Substitutions in a nanobody against a Luteibacter DUF2188 protein

The target was a DUF2188 domain-containing protein from Luteibacter, or possibly one domain of it.

Target sequence: MNDAGRPFRIFIFYPGMNERVWRVLLPGGAKHLFPTEGRAVEFALASASSATAGRMRRVEVLKETLSGGWMVLARPAAQ

The site lay mainly along a helical stretch from Gly38 to Ala51, where charged Arg39 and Glu42 give way to hydrophobic and small residues. The binder was a nanobody, numbered here sequentially along its chain.

Starting binder: QVQLVETGGGLVQAGGSLRLSCVASGGTSSITSMGWFRQAPGKERDFVAGILISNGYAYYQDSVKGRFTISRDNAKNTVYLQMNSLKPEDTAVYYCKALPRVSGRIGYFAEVWGRGTLVTVSS

A model of the two together, with the target as the first chain:
């Protein structure tokens, strides 16, 4: 019931076995396709930054690994 | 509309350094990230490095980690790519890219590209 502490998540999916397409899933279910990891990461991080500026909940970016696990992308603070 | 101008390309010997600059103008407050891509002859344009404008978070293609550093100067609307320990395989046209927001909706960006600056690394 209380979702105040639960972050919105952006997922970056590793390409399937016979694919070279990276997928980014945004909150709300929108999917975006990219030909490279770098473009997918760029888009996902820009989207997370945009969501924070719009005063949405805390947004995490998770990237699928080749082994099927997930890593949270680190974000150093900037001043 | 956002416009990007790259400078700093040139000819350098292997092991040398160059610093690229990308100055953004027009509507720059909407830019969420900027970055560098490169295209060698006969190859696709590949990601090099990117930076979030709001907090300075930077990320890199594995092949350039430890050698290249992306940084920003928000007062000048400028992003830099410091390239050290250059190798002949770094030879390419380097393009600046920006992602300005198009609307308030998450995931809606324009893609803006500069016209590129040539970096040639001789052996």
């Amino acid at each position: 019931m209380n979702d105040a502490g639960r972050p919105f998540r952006i997922f970056i999916f590793y390409p399937g076995m016979n694919e070279r397409v990276w997928r980014v899933l945004l909150p709300g279910g929108a999917k975006h396709l990219f030909p490279t990891e770098g473009r997918a990461v760029e888009f996902a991080l820009a989207s997370a930054s945009s969501a924070t500026a719009g005063r949405m909940r805390r947004v995490e970016v998770l990237k699928e690994t080749l082994s099927g696990g997930w890593m949270v992308l680190a974000r150093p603070a900037a001043q | 509309q956002v416009q990007l101008v790259e400078t700093g390309g040139g000819l350098v010997q292997a092991g040398g350094s160059l610093r690229l600059s990308c100055v953004a103008s027009g509507g720059t407050s909407s830019i969420t990230s900027m970055g560098w891509f490169r295209q060698a002859p006969g190859k696709e344009r590949d990601f090099v490095a990117g930076i979030l404008i709001s907090n300075g978070y930077a990320y890199y293609q594995d092949s350039v980690k430890g050698r290249f550093t992306i940084s920003r100067d928000n007062a000048k609307n400028t992003v830099y790519l410091q390239m050290n320990s250059l190798k002949p395989e770094d030879t390419a046209v380097y393009y600046c890219k920006a992602l300005p927001r198009v609307s308030g909706r998450i995931g809606y960006f324009a893609e803006v590209w500069g016209r590129g600056t040539l970096v040639t690394v001789s052996s």

All structures and outcomes were computed from models of the interface, and none was measured. Each candidate was made from the best design so far, the incumbent, and compared with it. Substitutions always refer to the binder.

1. K97I+L99D was predicted to bind far worse and was dropped. In CDR3, Lys97 had formed a salt bridge with target Glu42, despite lying near the like-charged Arg39, and Leu99 had packed against the same glutamate. The candidate had no reliable pose. Removing a positive charge and adding a negative one beside Glu42 plausibly turned attraction into repulsion.

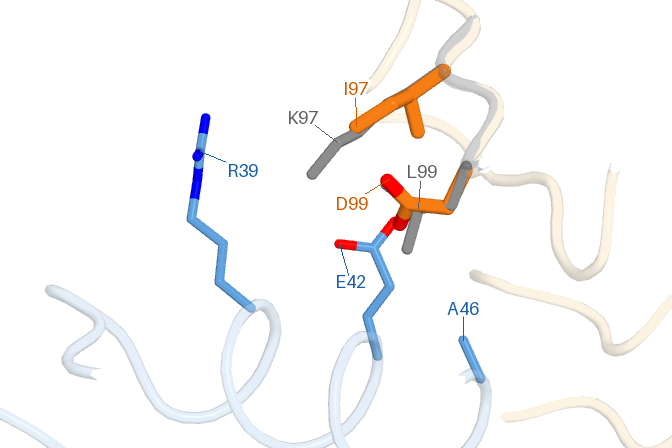
K97I+L99D overlaid on the earlier pose near target Arg39, Glu42 and Ala46, with old side chains gray, new ones orange and target residues blue. Only one of the repeated predictions is pictured each time, with dashes for its possible hydrogen bonds; the text goes by what most predictions agree on, which may be fewer bonds.

2. S33K ranked lower, so the starting design stayed. Ser33 in CDR1 had only grazed target Glu42 and Ala46. Lysine might seem a good partner for the glutamate, but the model found no convincing placement, perhaps because a long side chain lacked room.

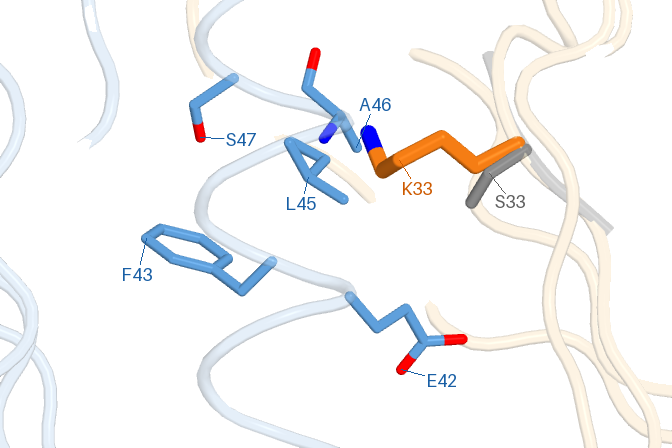
S33K overlaid on the earlier pose near target Glu42, Leu45 and Ala46.

3. With S54N+L99A+V102P, the model judged binding much less likely, and the candidate was discarded. Ser54 in CDR2 had hydrogen-bonded to target Ser49, Leu99 had rested on Glu42, and Val102 had no lasting contact. No dependable complex emerged. Alanine may have left a gap, or proline may have reshaped CDR3.

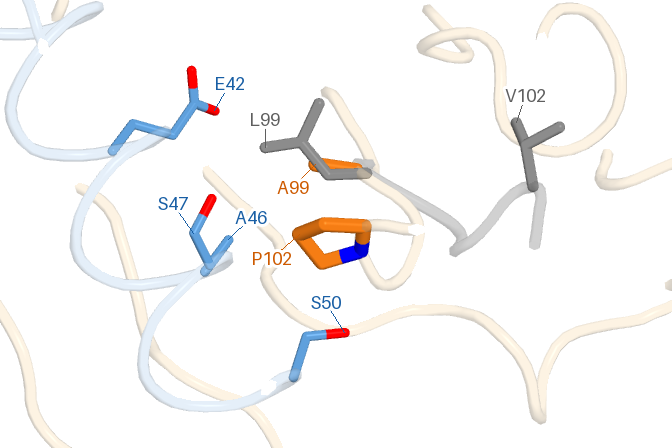
L99A and V102P overlaid on the earlier pose near target Glu42, Ala46 and Ser50.

4. T32V was expected to enhance affinity and became the incumbent. Thr32 in CDR1 had only brushed target Ala46 and Ser50, whereas Val32 packed against Ala46. Binder Phe109 also gained contact with Ser50. Valine keeps threonine's branched shape but replaces its hydroxyl with a methyl, which probably suited the nonpolar alanine.

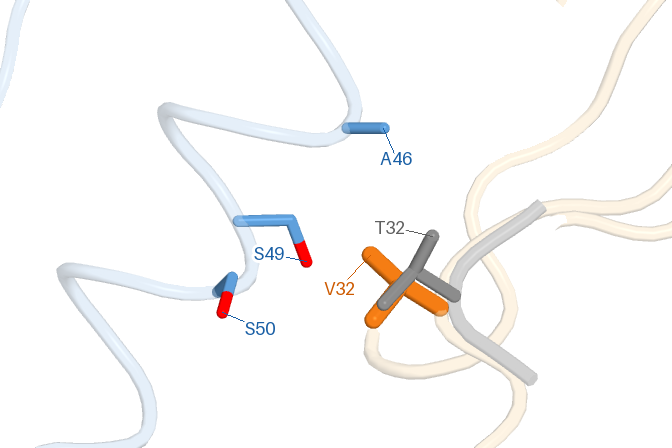
T32V beside target Ala46, Ser49 and Ser50.

5. S54N+Y108S ranked higher and was carried forward. Asn54 preserved the hydrogen bond to target Ser49, showing that asparagine could be accommodated here. Neither tyrosine nor serine at CDR3 position 108 held a steady contact, but nearby Ile106 gained packing against target Pro27. The loop may have settled differently, though neither substitution was isolated.

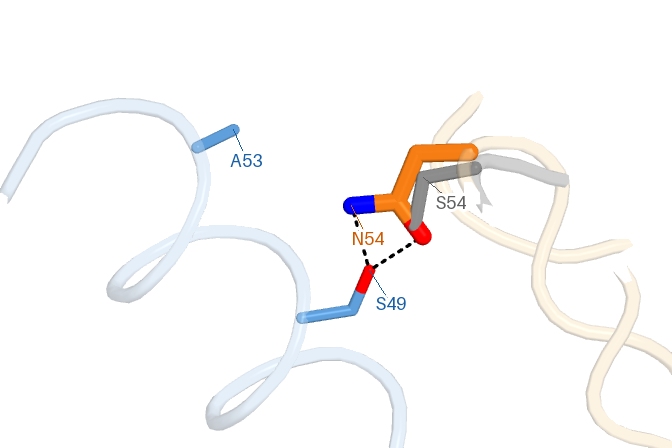
S54N beside target Ser49 and Ala53.

6. Y59K+E111D was expected to reduce affinity sharply and was not kept. Tyr59 in CDR2 had lain across target Val41, Glu42 and Leu45. Glu111 in CDR3, originally salt-bridged to Arg39, by now only skimmed it. The pose became uncertain, possibly because lysine could not replace the ring's broad packing surface, while the shorter aspartate offered less reach.

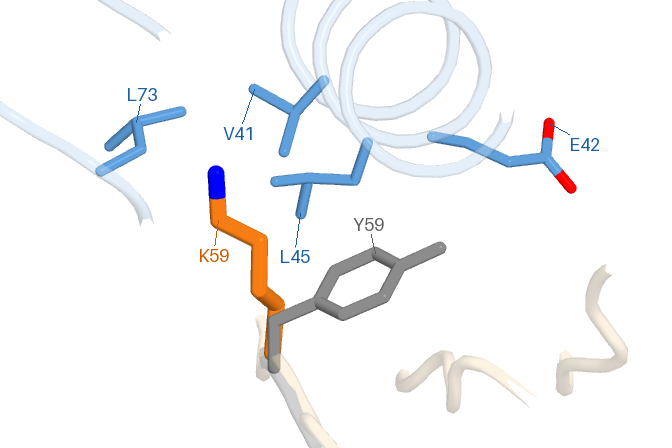
Y59K overlaid on the earlier pose near target Val41, Glu42 and Leu45.

7. N54S+Y57G+Y59F was predicted to bind better and took over as incumbent. The restored Ser54 still hydrogen-bonded to target Ser49. Gly57 gave up tyrosine's packing on Leu45 and Ala74 and its hydrogen bond to the Leu73 backbone. Phe59 kept Glu42 and Leu45 but no longer packed on Val41. These lost contacts do not explain the gain, although they suggest that Tyr57 was dispensable in this combination.

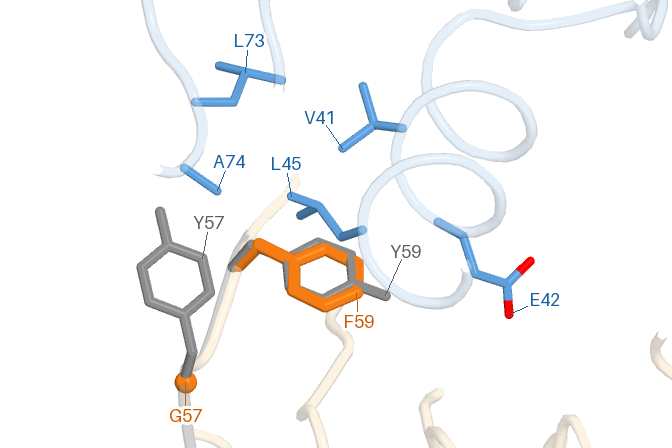
Y57G and Y59F near target Glu42, Leu45, Leu73 and Ala74.

8. V32I+S33N+L99H ranked far lower and was set aside. Val32 had been packing on target Ala46 and Ser50, Ser33 had sat at the edge of Glu42 and Ala46, and Leu99 had covered Glu42. The model could not place the candidate with confidence. All three replacements were bulkier or differently shaped, so crowding against the helix is one possible cause.

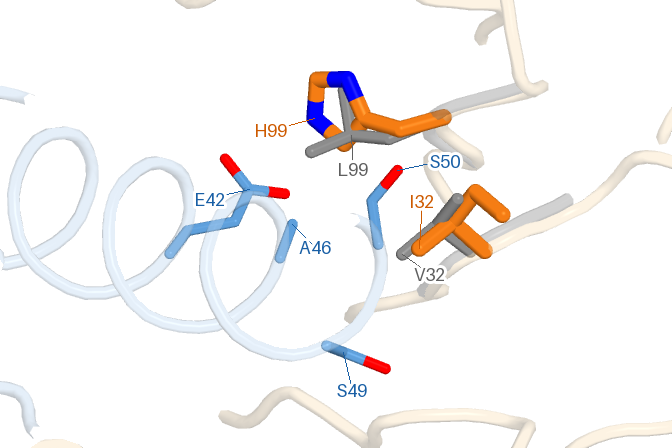
V32I and L99H overlaid on the earlier pose near target Glu42, Ala46 and Ser50.

9. V32T+F59Y+S108R was much less likely to bind, by the model, and the incumbent stood. The reversions put hydroxyls back where Val32 had met target Ala46 and Ser50 and where Phe59 had met Glu42 and Leu45. Ser108 had made no steady contact. Thr32 and Tyr59 had both worked in the starting pose, so the loss of a trustworthy pose may reflect the new arginine or the combination.

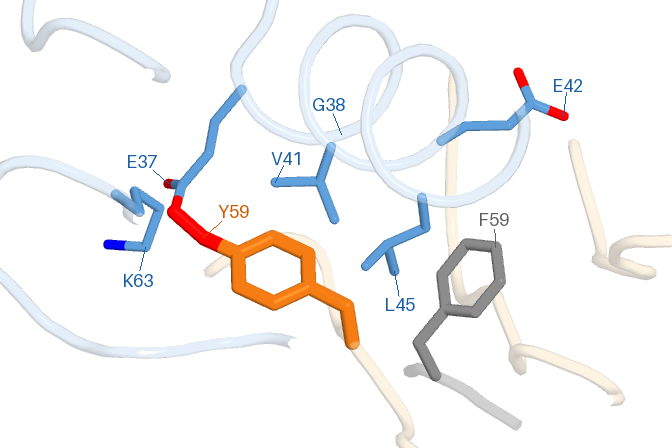
F59Y near target Val41, Glu42 and Leu45.

10. For V32E, predicted binding was far worse, and valine was retained. Its snug contact with target Ala46 and Ser50 gave way to an unresolved binding mode. Glutamate is longer and charged, and neither target residue could offer it a countercharge, so burying it was probably costly.

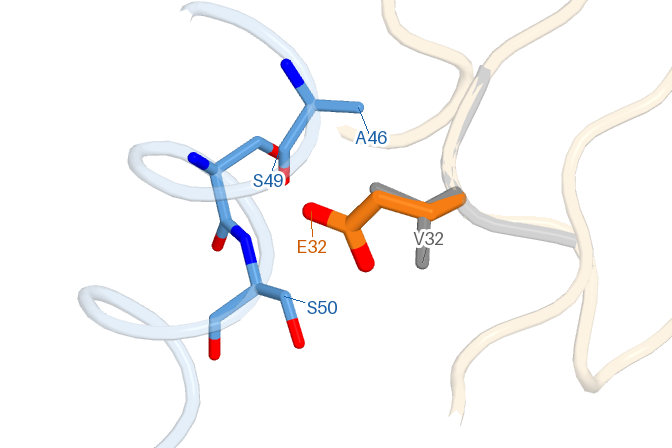
V32E overlaid on the earlier pose near target Ala46, Ser49 and Ser50.

11. L52D+G107I+F109M was expected to reduce affinity greatly and was abandoned. Leu52 in CDR2 had packed on target Leu45 and Ser49. In CDR3, Gly107 had lightly touched Leu26, His32, Phe43 and Ser47, while Phe109 had spanned Phe43, Ala46, Ser47 and Ser50. No credible pose remained. Charge against a leucine, bulk in a tight space and the loss of a flat ring could each have contributed.

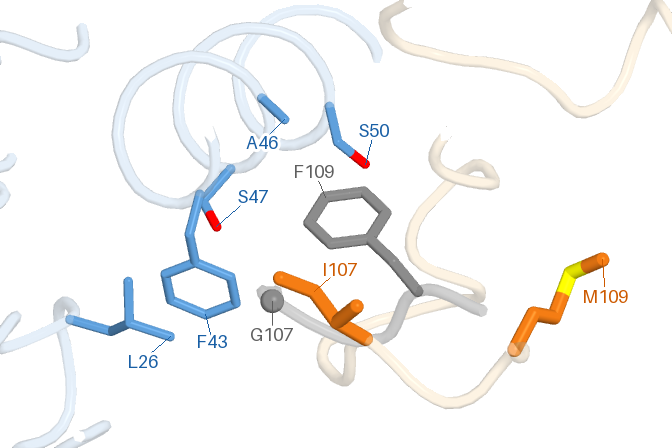
G107I and F109M overlaid on the earlier pose near target Leu26, Phe43 and Ser47.

12. V32N+L52M fell far down the ranking and was not adopted. Val32 and Leu52 had set branched, nonpolar side chains against neighboring target patches, Ala46 with Ser50 and Leu45 with Ser49. The candidate's placement was unreliable. Polar asparagine may have suited the alanine poorly, and flexible methionine may not have reproduced leucine's fit.

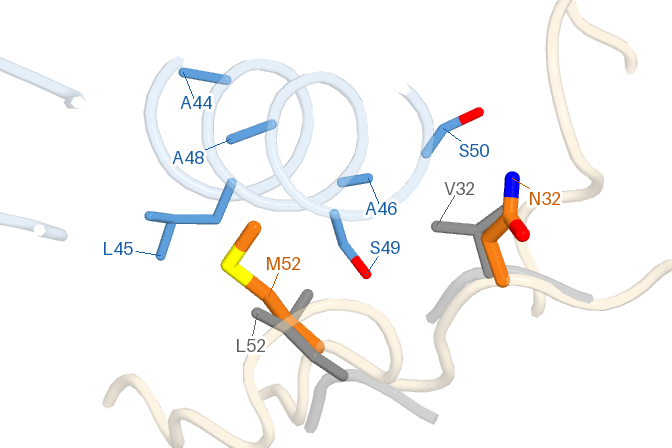
V32N and L52M overlaid on the earlier pose near target Leu45, Ala46, Ser49 and Ser50.

13. K97N+L99H+R101H made binding far less likely in the model, leaving the incumbent unchanged. Lys97 and Leu99 had both engaged target Glu42, and Arg101 in CDR3 had hydrogen-bonded to Ser50. No firm pose was found. Asparagine cannot form a salt bridge, and histidine, mostly uncharged, probably matched neither leucine's shape nor arginine's reach.

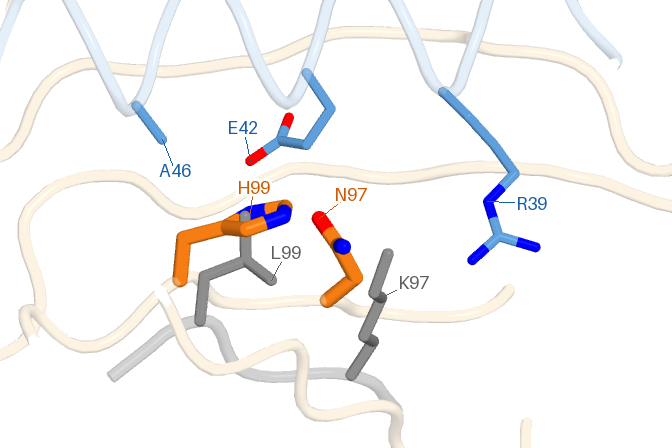
K97N and L99H near target Arg39, Glu42 and Ala46.

14. V32F was predicted to bind much worse and was rejected. Where valine had nestled against target Ala46 and Ser50, phenylalanine yielded no well-defined complex. Hydrophobicity alone was apparently insufficient, and the ring was probably too large.

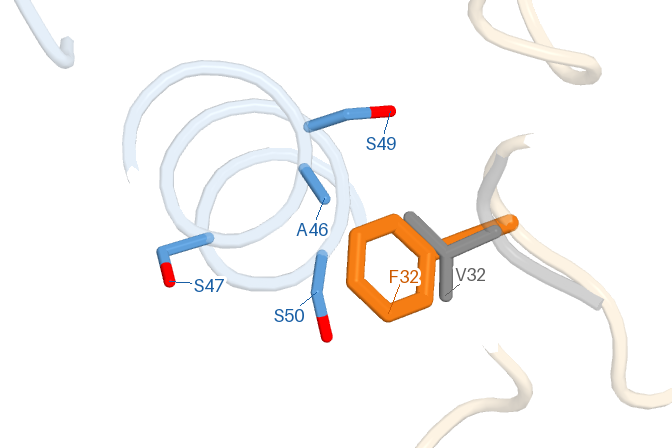
V32F overlaid on the earlier pose near target Ala46, Ser49 and Ser50.

15. F59T+L99G ranked well below the incumbent and went no further. Phe59 had packed on target Glu42 and Leu45, and Leu99 on Glu42. With both shortened, the model settled on no dependable arrangement, perhaps because too little surface remained to cover this part of the helix.

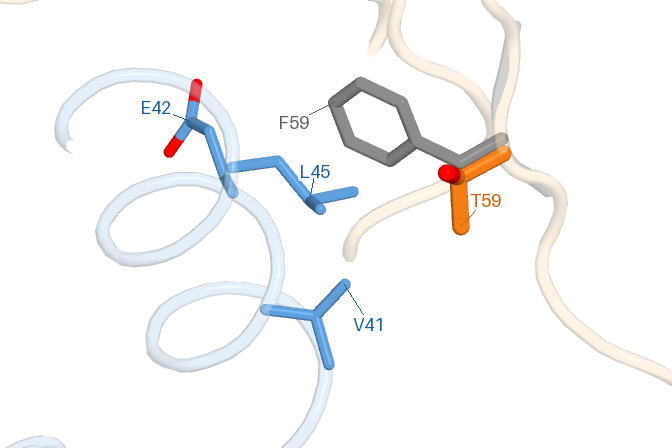
F59T overlaid on the earlier pose near target Val41, Glu42 and Leu45.

16. K97S+F109V brought a large drop in expected affinity and was discarded. Serine could not supply Lys97's salt bridge to target Glu42, and valine was probably too small to cover Phe43, Ala46, Ser47 and Ser50 as Phe109 had. The pose was doubtful, and the two effects could not be separated.

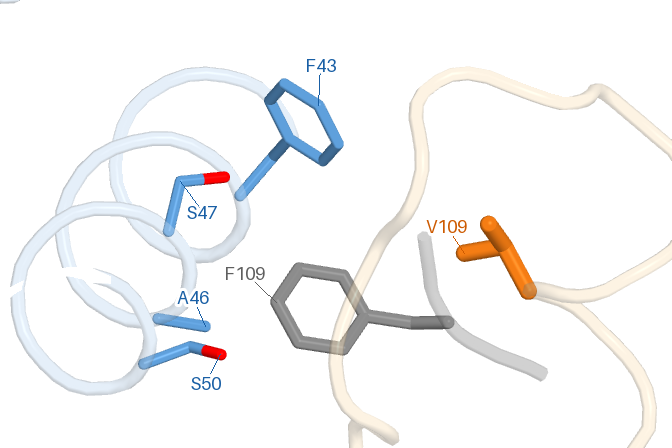
F109V overlaid on the earlier pose near target Phe43, Ala46, Ser47 and Ser50.

The best design overall was candidate 7, which differed from the start by T32V+Y57G+Y59F+Y108S. It ranked far higher than the starting nanobody, with a moderately confident predicted interface.

Final binder: QVQLVETGGGLVQAGGSLRLSCVASGGTSSIVSMGWFRQAPGKERDFVAGILISNGGAFYQDSVKGRFTISRDNAKNTVYLQMNSLKPEDTAVYYCKALPRVSGRIGSFAEVWGRGTLVTVSS

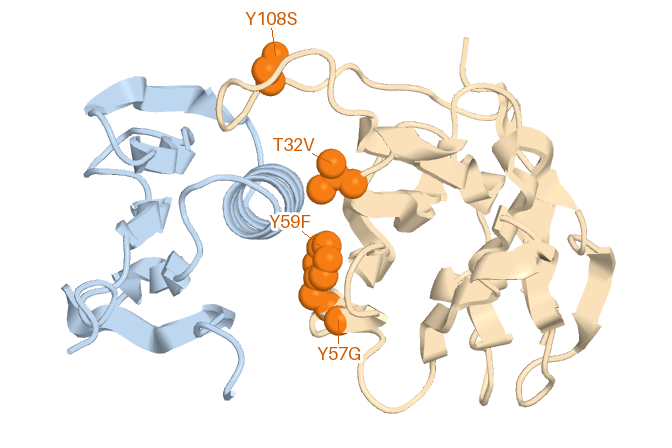
The final complex, with the target pale blue, the binder pale orange and side chains that differ from the start as orange spheres.

For this target, the predictions favor close nonpolar packing along the helix, supported by a few polar contacts. Binder position 32 gave the clearest evidence: compact, hydrophobic valine suited target Ala46 and Ser50. The model also favored an aromatic ring at 59 over Glu42 and Leu45, Leu52 against Leu45 and Ser49, Leu99 against Glu42, and Phe109 across Phe43, Ala46, Ser47 and Ser50. Ile106 extended the packing to Leu26, Pro27, Ser47 and Ala51, while framework Phe37 and Phe47 covered the Gly38 to Glu42 end.

The favored polar contacts were Lys97 with target Glu42, serine or asparagine at 54 with Ser49, and Arg101 with Ser50. Positions 57 and 108 tolerated small residues. The predictions argue against charge or a large ring at 32 and lysine at 33. They also discourage removing the charge at 97, replacing the leucines at 52 and 99, or giving up the rings at 59 and 109, although those changes were only tested in combinations.